# Shaping an antibody against a colicin-like cytotoxin

The target is a colicin E3/pyocin S6 family cytotoxin from Bacillota, or possibly one domain of it. Its binding site spans a helix, several strands and neighbouring loops.

Target sequence: MRIFNVQKQESVVWKSFDSVRGTDRKSAGFGRDKRYYEWDHTHNDIEVYDNKGRHLGSMNPETGEMYKSKVEGRKIDI

Starting antibody Fv: VH: QVQLVQSGAEVKKPGASVKVSCETSGYTFTDGSISWVRQAPGHGLEWMGWILFQAGFANYAQKLQGRVTMTTDTSTSTAYMELRSLRSDDTAVYYCARLVYFEKLRAYWGQGTLVTVSS VL: DIQMTQSPSSVSASVGDRVTITCRASQGIRNGLAWFQHKPGKAPKLLIYAASSLESGVPSRFSGSGSGTDFTLTISSLQPEDFATYYCQQSLTLPRTFGQGTRLEIK

Predicted starting complex, target first:
């Protein structure tokens, strides 16, 4: 179910992040502060992960504000 | 818990610059964005812009384009707003703010920083 | 930029009254609207987000409605602590913009 109506290619927030080659994922920062981002087509928002791929929550694609808490145990492969 | 603590009041002359700091603390202090809002005496709230902490990417209100710079220092969890070429109508209380979700949606505001621009 | 126009500019009311404040956007913003309460010497306080969602800790006498371009904040039974200036803000896109404010004063 969509929460935000901005399209991925229209999100200035999404476009501000660095592309991760060979994936739909984006990143920003370095080292322990590195973050990974994935577009969530179900809610039309941005999923945020820490440098070890642990879920940190969801981000509003219009404002860059964190608006939804983490899902415990959710991870991505780095 | 999320806290935003701003730097103290400033008195400036026209043509000068001011840089207001906003030190953040809490659960997701380096994720997401910080917004800046000001209120001149006798006027409403005016959105000035925001900055994404990690990306360092900022977006400014069109009226302030060219005079405002927003930056972050992730090592100190601090956001900055600098307003240049000050005019008397820049006299205002300046706020930093962020919206975060920890079990419940929360909006957090700094205490405000009075900037007075006078001859 | 999306212009937000509030009405009325001020309202004088008594404790116990029902007060309605409206906000109109210059173009459609779906449900991307927030309401803030601002008292002198204090930071603004979020009341309503997403047009109708009540912020945690805000009394249930506050309610929001509307979508698209026309929005309403209602205080069902005014209390002494509700005298303040109220602002709507469009939260759909950047730049974010505030309405000019509605001052709610005690009669």
């Amino acid at each position: 179910m969509r929460i935000f109506n901005v399209q991925k290619q229209e999100s200035v927030v999404w476009k501000s992040f660095d592309s991760v080659r060979g994936t739909d994922r984006k990143s920003a920062g370095f080292g322990r502060d590195k973050r990974y981002y994935e577009w969530d087509h179900t809610h039309n928002d941005i999923e945020v992960y820490d440098n070890k791929g642990r879920h940190l929550g969801s981000m509003n694609p219009e404002t860059g504000e964190m608006y939804k808490s983490k899902v415990e145990g959710r991870k991505i492969d780095i | 818990q999320v806290q935003l603590v701003q730097s103290g009041a400033e008195v400036k002359k026209p043509g000068a610059s001011v840089k207001v700091s906003c030190e953040t603390s809490g659960y997701t202090f380096t994720d997401g964005s910080i917004s800046w809002v000001r209120q001149a005496p006798g006027h409403g709230l005016e959105w000035m812009g925001w900055i994404l902490f990690q990306a360092g990417f900022a977006n400014y209100a069109q009226k302030l384009q060219g005079r405002v710079t927003m930056t972050t220092d992730t090592s100190t969890s601090t956001a900055y707003m600098e307003l240049r070429s000050l005019r008397s109508d820049d006299t205002a209380v300046y706020y930093c703010a962020r919206l975060v979700y920890f079990e419940k949606l929360r909006a957090y505001w700094g205490q405000g920083t009075l900037v007075t621009v006078s001859s | 930029d999306i212009q937000m126009t509030q009405s009325p500019s001020s309202v004088s009311a008594s404790v116990g009254d029902r007060v309605t404040i409206t906000c109109r956007a210059s173009q459609g913003i779906r449900n991307g609207l927030a309401w803030f309460q601002h008292k002198p010497g204090k930071a603004p306080k979020l009341l309503i987000y997403a047009a109708s969602s009540l912020e945690s800790g805000v009394p249930s006498r506050f309610s929001g409605s509307g979508s698209g371009t026309d929005f309403t904040l209602t205080i069902s039974s005014l209390q002494p602590e509700d005298f303040a200036t109220y602002y709507c803000q469009q939260s759909l896109t950047l730049p974010r913009t505030f309405g000019q404010g509605t001052r709610l004063e005690i009669k």

Every effect reported here rests on a computed assessment of a predicted structure, and nothing is measured. Numbering runs sequentially along each chain. Antibody residues are marked heavy or light, and unmarked residues belong to the target. Each step modifies the template, the best design so far.

## Step 1

Heavy S35 grazes the target's E65, and light R30 rests against N5. Is heavy S35V with light R30D worth making?

Probably not; binding is predicted to fall. No reliable pose emerges, so contacts cannot show whether the lost hydroxyl or the reversed charge matters.

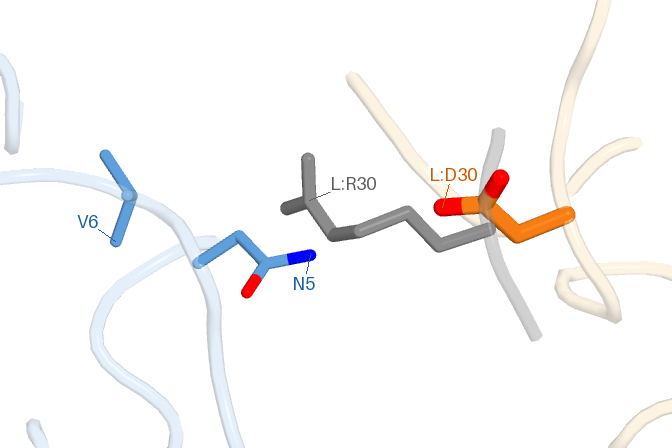
Light R30D near N5 and V6, with the old side chain gray, the new one orange and target residues blue. These views use one predicted model apiece and draw its polar contacts as dashes; only those that persist from model to model count as bonds in the text.

## Step 2

Heavy A55 touches F17, heavy L99 meets E65, heavy Y101 lies along Y67, K68 and S69, and light L92 brushes E62. Does heavy A55L/L99P/Y101R with light L92P lose affinity?

Yes, predicted affinity drops, and the pose is uncertain. Proline restricts the backbone, so it may distort both substituted CDR3 loops.

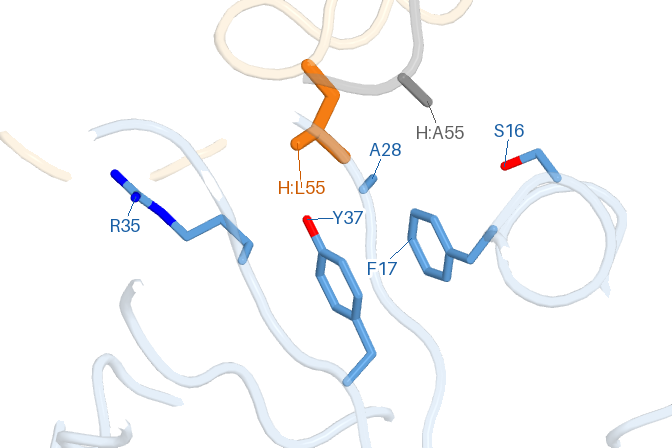
Heavy A55L near S16, F17 and A28.

## Step 3

Heavy T30 hydrogen-bonds to R35, and heavy Y101 covers Y67 through S69. Light G32 has no steady partner, while light L94 grazes E62. Does heavy T30I/Y101L with light G32F/L94R damage binding?

It doesn't; predicted binding improves, and this becomes the template. Heavy I30 lies against D33 and R35, and heavy L101 keeps the tyrosine's partners. Light F32 reaches I3 and F4, while light R94 touches V12 and forms a salt bridge with E62. Added hydrophobic burial and charge pairing plausibly share the credit.

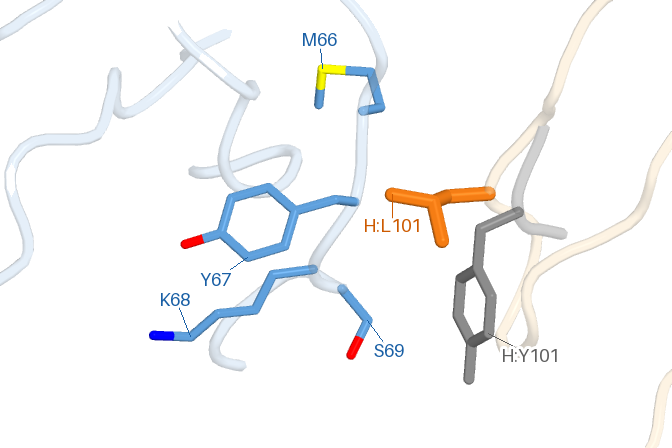
Heavy Y101L beside M66 through S69, with the old binder laid onto the new pose.

## Step 4

Heavy A55 sits against S16 and F17, and heavy F57 against V12 and S16. Is heavy A55T/F57L worthwhile?

Probably, yes. A gain in binding is predicted, and both substitutions are kept. Heavy T55 adds a hydrogen bond to S16, and heavy L57 also reaches V13. A hydroxyl beside a branched hydrocarbon seems to suit this partly polar helix face.

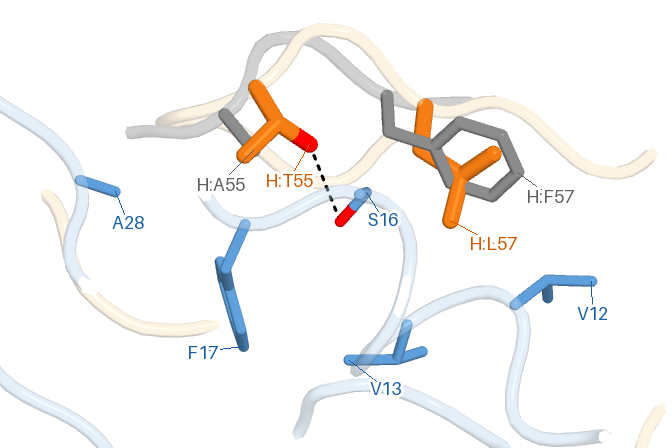
Heavy A55T/F57L with V12, V13, S16 and F17.

## Step 5

Heavy L101 spans M66 through S69, heavy L105 brushes M66, light R30 touches I3, and light T93 meets E62. Does heavy L101F/L105I with light R30L/T93I cost affinity?

Yes, a loss is predicted, so the template stands. Heavy F101 retains only K68 and S69, and heavy I105 scarcely reaches Y67. Light L30 keeps I3, but light I93 loosens from E62. Poorer coverage of hydrophobic M66 and Y67 may contribute.

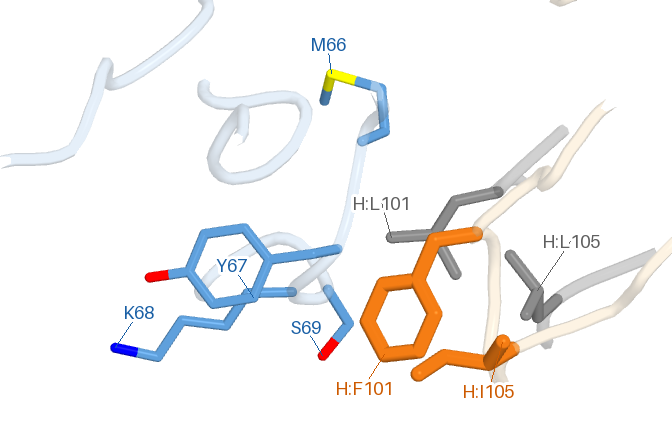
Heavy L101F/L105I beside M66 through S69.

## Step 6

The backbones of light S91 and light L92 hydrogen-bond to N60, and the leucine touches F4. Light T93 meets E62, which pairs with light R94. Does light S91L/L92E/T93Q/R94I harm binding?

It does; modelled binding suffers, and the substitutions are dropped. The first three positions lose steady contact, and light I94 rests on T63 without the salt bridge. Since backbone bonds vanish too, the loop probably sits differently.

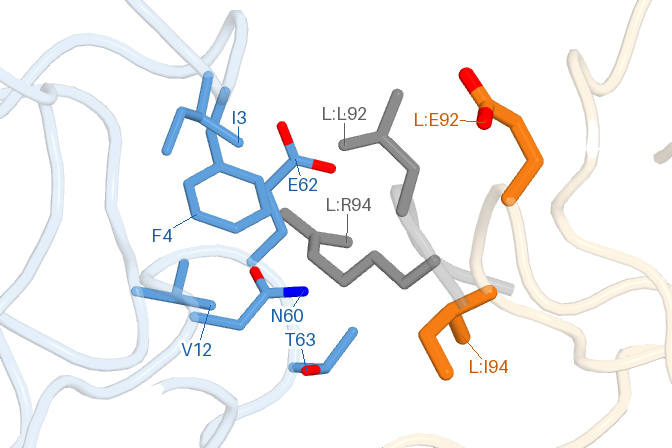
Light L92E/R94I near F4, N60, E62 and T63.

## Step 7

Heavy A107 makes no steady target contact. Is heavy A107R worth adopting?

Probably not; binding is expected to weaken, so alanine stays. The arginine forms a salt bridge with E65, but heavy L101 loses K68 and light L92 loses its bond to N60. Accommodating a long, charged side chain may cost more than the new contacts return.

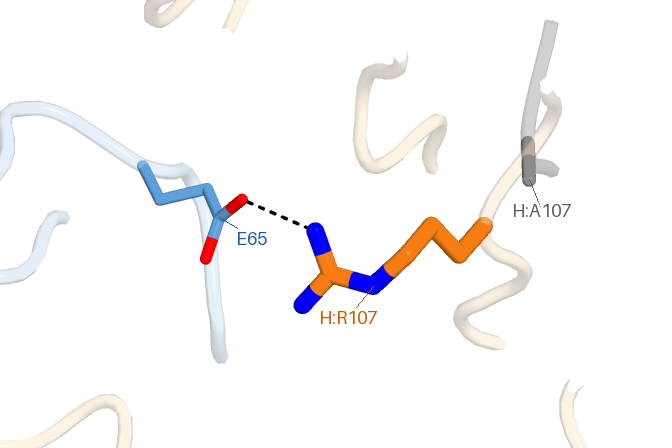
Heavy A107R with E65.

## Step 8

Heavy L99 and heavy L105 graze E65 and M66, respectively. Light T93 touches E62, and light R96 forms a salt bridge with E65. Does heavy L99S/L105Q with light T93S/R96L lose affinity?

No, it gains predicted affinity and becomes the template. The new residues touch the target lightly at most, and that salt bridge disappears. However, heavy S33 now hydrogen-bonds to E65, and light R94 to the E62 backbone. Less crowding may let these neighbours settle.

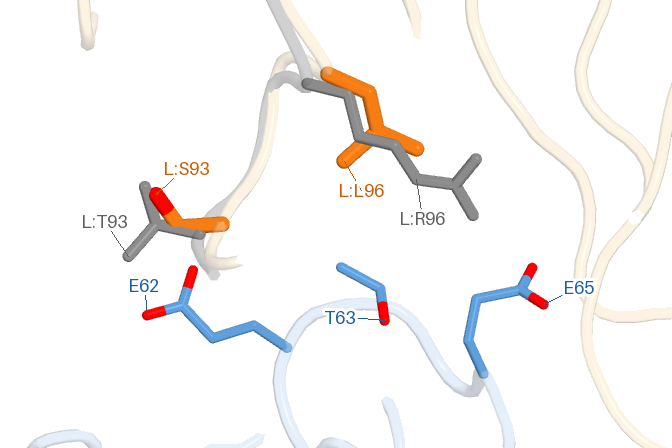
Light T93S/R96L beside E62, T63 and E65.

## Step 9

Heavy T55 hydrogen-bonds to S16 and touches F17, while light L92 contacts F4 and N60. Does heavy T55S with light L92A impair binding?

It does; computed binding declines, and neither is kept. Heavy S55 preserves the threonine's contacts, but light A92 loses F4 and the backbone bond to N60. That suggests, without isolating it, a role for the leucine's bulk.

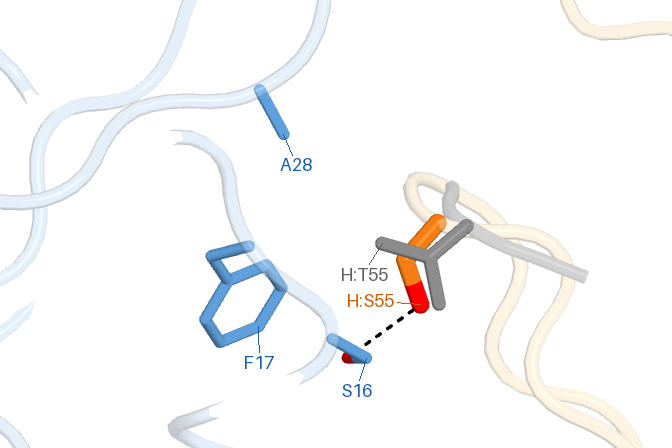
Heavy T55S near S16, F17 and A28.

## Step 10

Heavy G32 skims M59, G64 and E65, while light F32 nestles among I3, F4 and Y67. Would heavy G32Y with light F32L pay off?

Probably not; weaker binding is predicted, leaving the template unchanged. Heavy Y32 finds no steady partner, and light L32 loses I3. The pose shifts, breaking hydrogen bonds to S16 and E65. Tyrosine may be too large for the glycine's space.

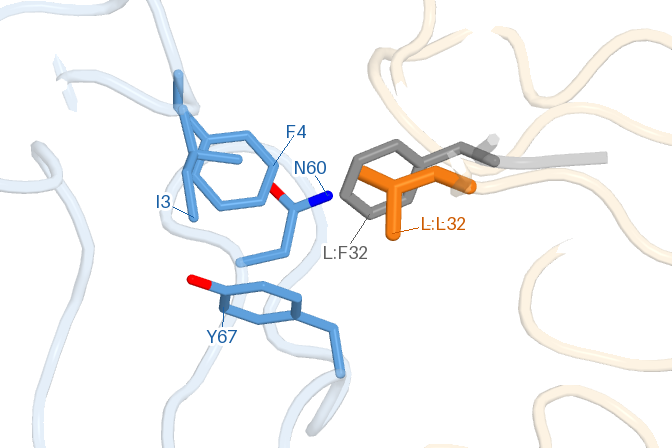
Light F32L with I3, F4, N60 and Y67.

## Step 11

Heavy T28 has no steady contact with the target. Does heavy T28S give up affinity?

No, predicted affinity rises, and serine carries forward. It only brushes R35, so direct contact hardly explains the gain. Heavy S33 and heavy Q54 gain hydrogen bonds to the backbones of G64 and G29, while bonds to E65 and E62 disappear. Removing the methyl group may let nearby loops adjust.

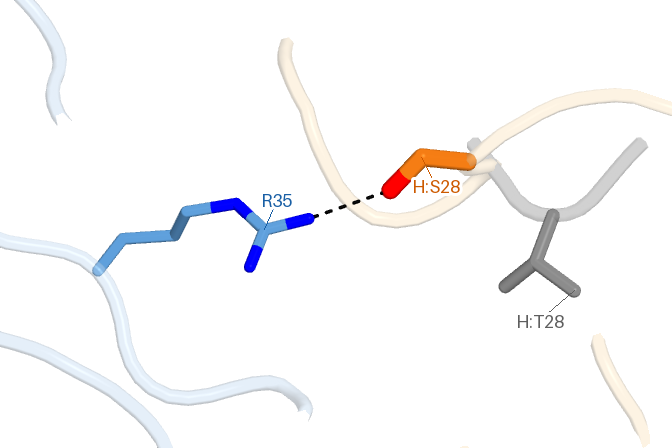
Heavy T28S near R35, with the old binder laid onto the new pose.

## Step 12

Heavy D31 forms a salt bridge with R35, and heavy T55 contacts S16 and F17. Light S93 and light R94 both skim E62 and T63. Does heavy D31W/T55D with light S93G/R94F damage binding?

It does; predicted binding suffers badly, and the set is discarded. Heavy W31 meets A28 instead of R35, and heavy D55 bonds to S16 but loses F17. Light F94 engages E62 and T63, yet the pose shifts and heavy I30 loses D33 and R35. Giving up the charge pair and its surrounding packing is a likely cause.

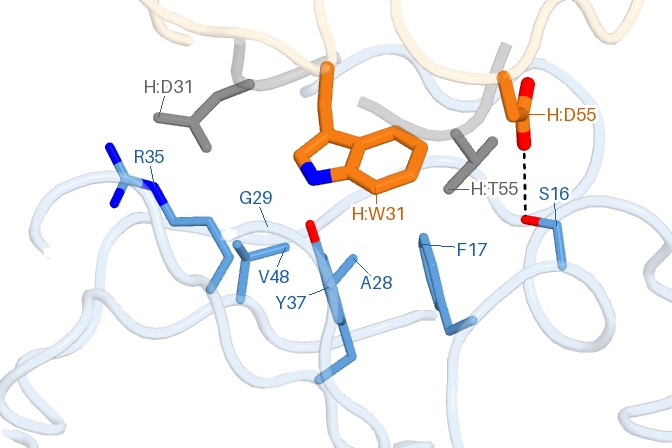
Heavy D31W/T55D near S16, F17, A28 and R35.

## Step 13

Heavy L57 covers V12, V13 and S16, and light F32 covers I3, F4 and Y67. Light R30 brushes R2 and I3, while light S93 skims E62 and T63. Does heavy L57M with light R30K/F32Y/S93H lose affinity?

Yes, a large loss is predicted, so the template holds. Heavy M57 keeps the helix contacts, and light K30 and light H93 add hydrogen bonds. Light Y32, however, retains only Y67. Its hydroxyl may suit the hydrophobic patch poorly, though the other substitutions could contribute.

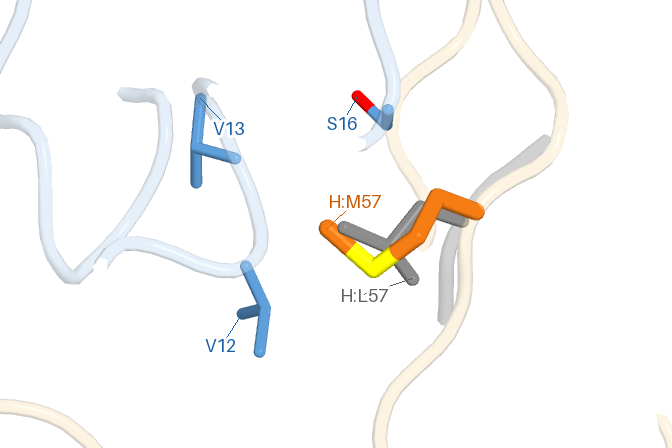
Heavy L57M beside V12, V13 and S16.

## Step 14

Heavy L101 lies along M66 through S69, while heavy F102 has no steady partner. Is heavy L101V/F102G worth making?

Probably not; binding is predicted to fall, and both are dropped. Heavy V101 only grazes M66 and Y67, and heavy G102 brushes S69. Valine may be too short, and glycine may loosen the loop.

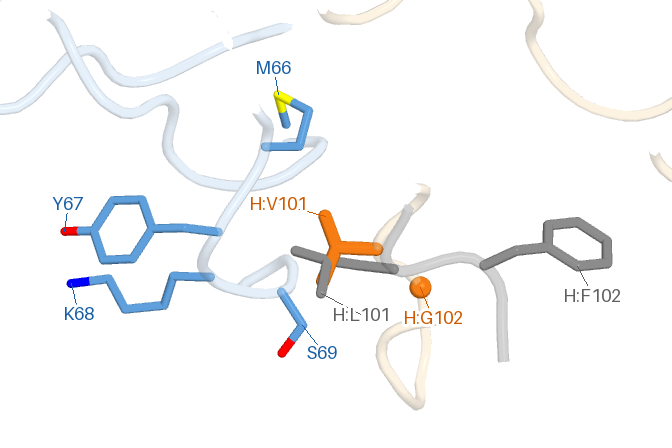
Heavy L101V/F102G beside M66 through S69.

## Step 15

Neither heavy I34 nor light P95 steadily touches the target. Does heavy I34L with light P95S hurt binding?

It doesn't; modelled binding improves, and both are kept. Neither new residue makes steady contact. Light L96 gains E65, while heavy W50 loses V13 and heavy L101 loses M66. These contacts do not explain the gain, which might reflect altered loop support.

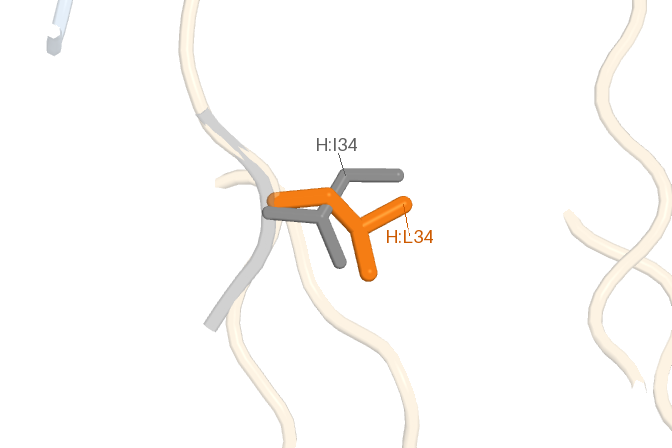
Heavy I34L, with no target residue close enough to draw.

## What this target wants

Step 15 gives the best design overall, with predicted binding far better than at the start.

Final sequence: VH: QVQLVQSGAEVKKPGASVKVSCETSGYSFIDGSLSWVRQAPGHGLEWMGWILFQTGLANYAQKLQGRVTMTTDTSTSTAYMELRSLRSDDTAVYYCARSVLFEKQRAYWGQGTLVTVSS VL: DIQMTQSPSSVSASVGDRVTITCRASQGIRNFLAWFQHKPGKAPKLLIYAASSLESGVPSRFSGSGSGTDFTLTISSLQPEDFATYYCQQSLSRSLTFGQGTRLEIK

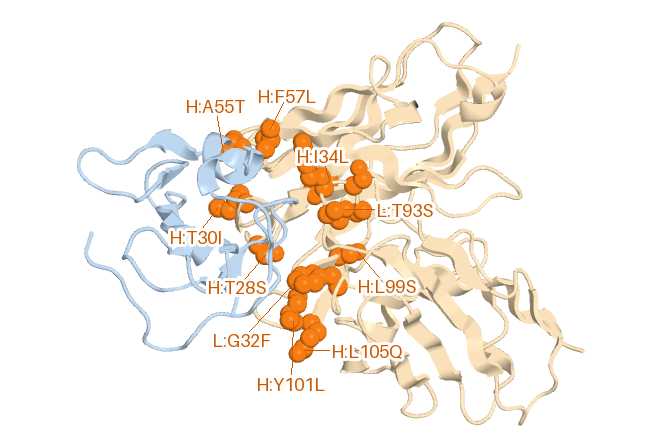
The final complex, with the target pale blue, the binder pale orange and side chains that differ from the start as orange spheres.

The predictions favor hydrophobic cover for I3, F4 and Y67, supplied by light F32, light L92 and heavy L101. Around the helix and F17, they favor leucines at heavy 52 and heavy 57, with heavy T55 offering a hydroxyl to S16. R35 suits acidic heavy D31 beside nonpolar heavy I30. The loop from N60 to E65 takes hydrogen bonds from small heavy S33 and the light CDR3 backbone, with packing from heavy W50, light R94 and light L96.

They disfavor arginine at heavy 107, despite its salt bridge. More tentatively, because these substitutions come in groups, they disfavor bulky aromatics at heavy 31 and heavy 32, tyrosine or leucine at light 32, replacing leucine at heavy 101 or light 92, and new prolines in the CDR3 loops.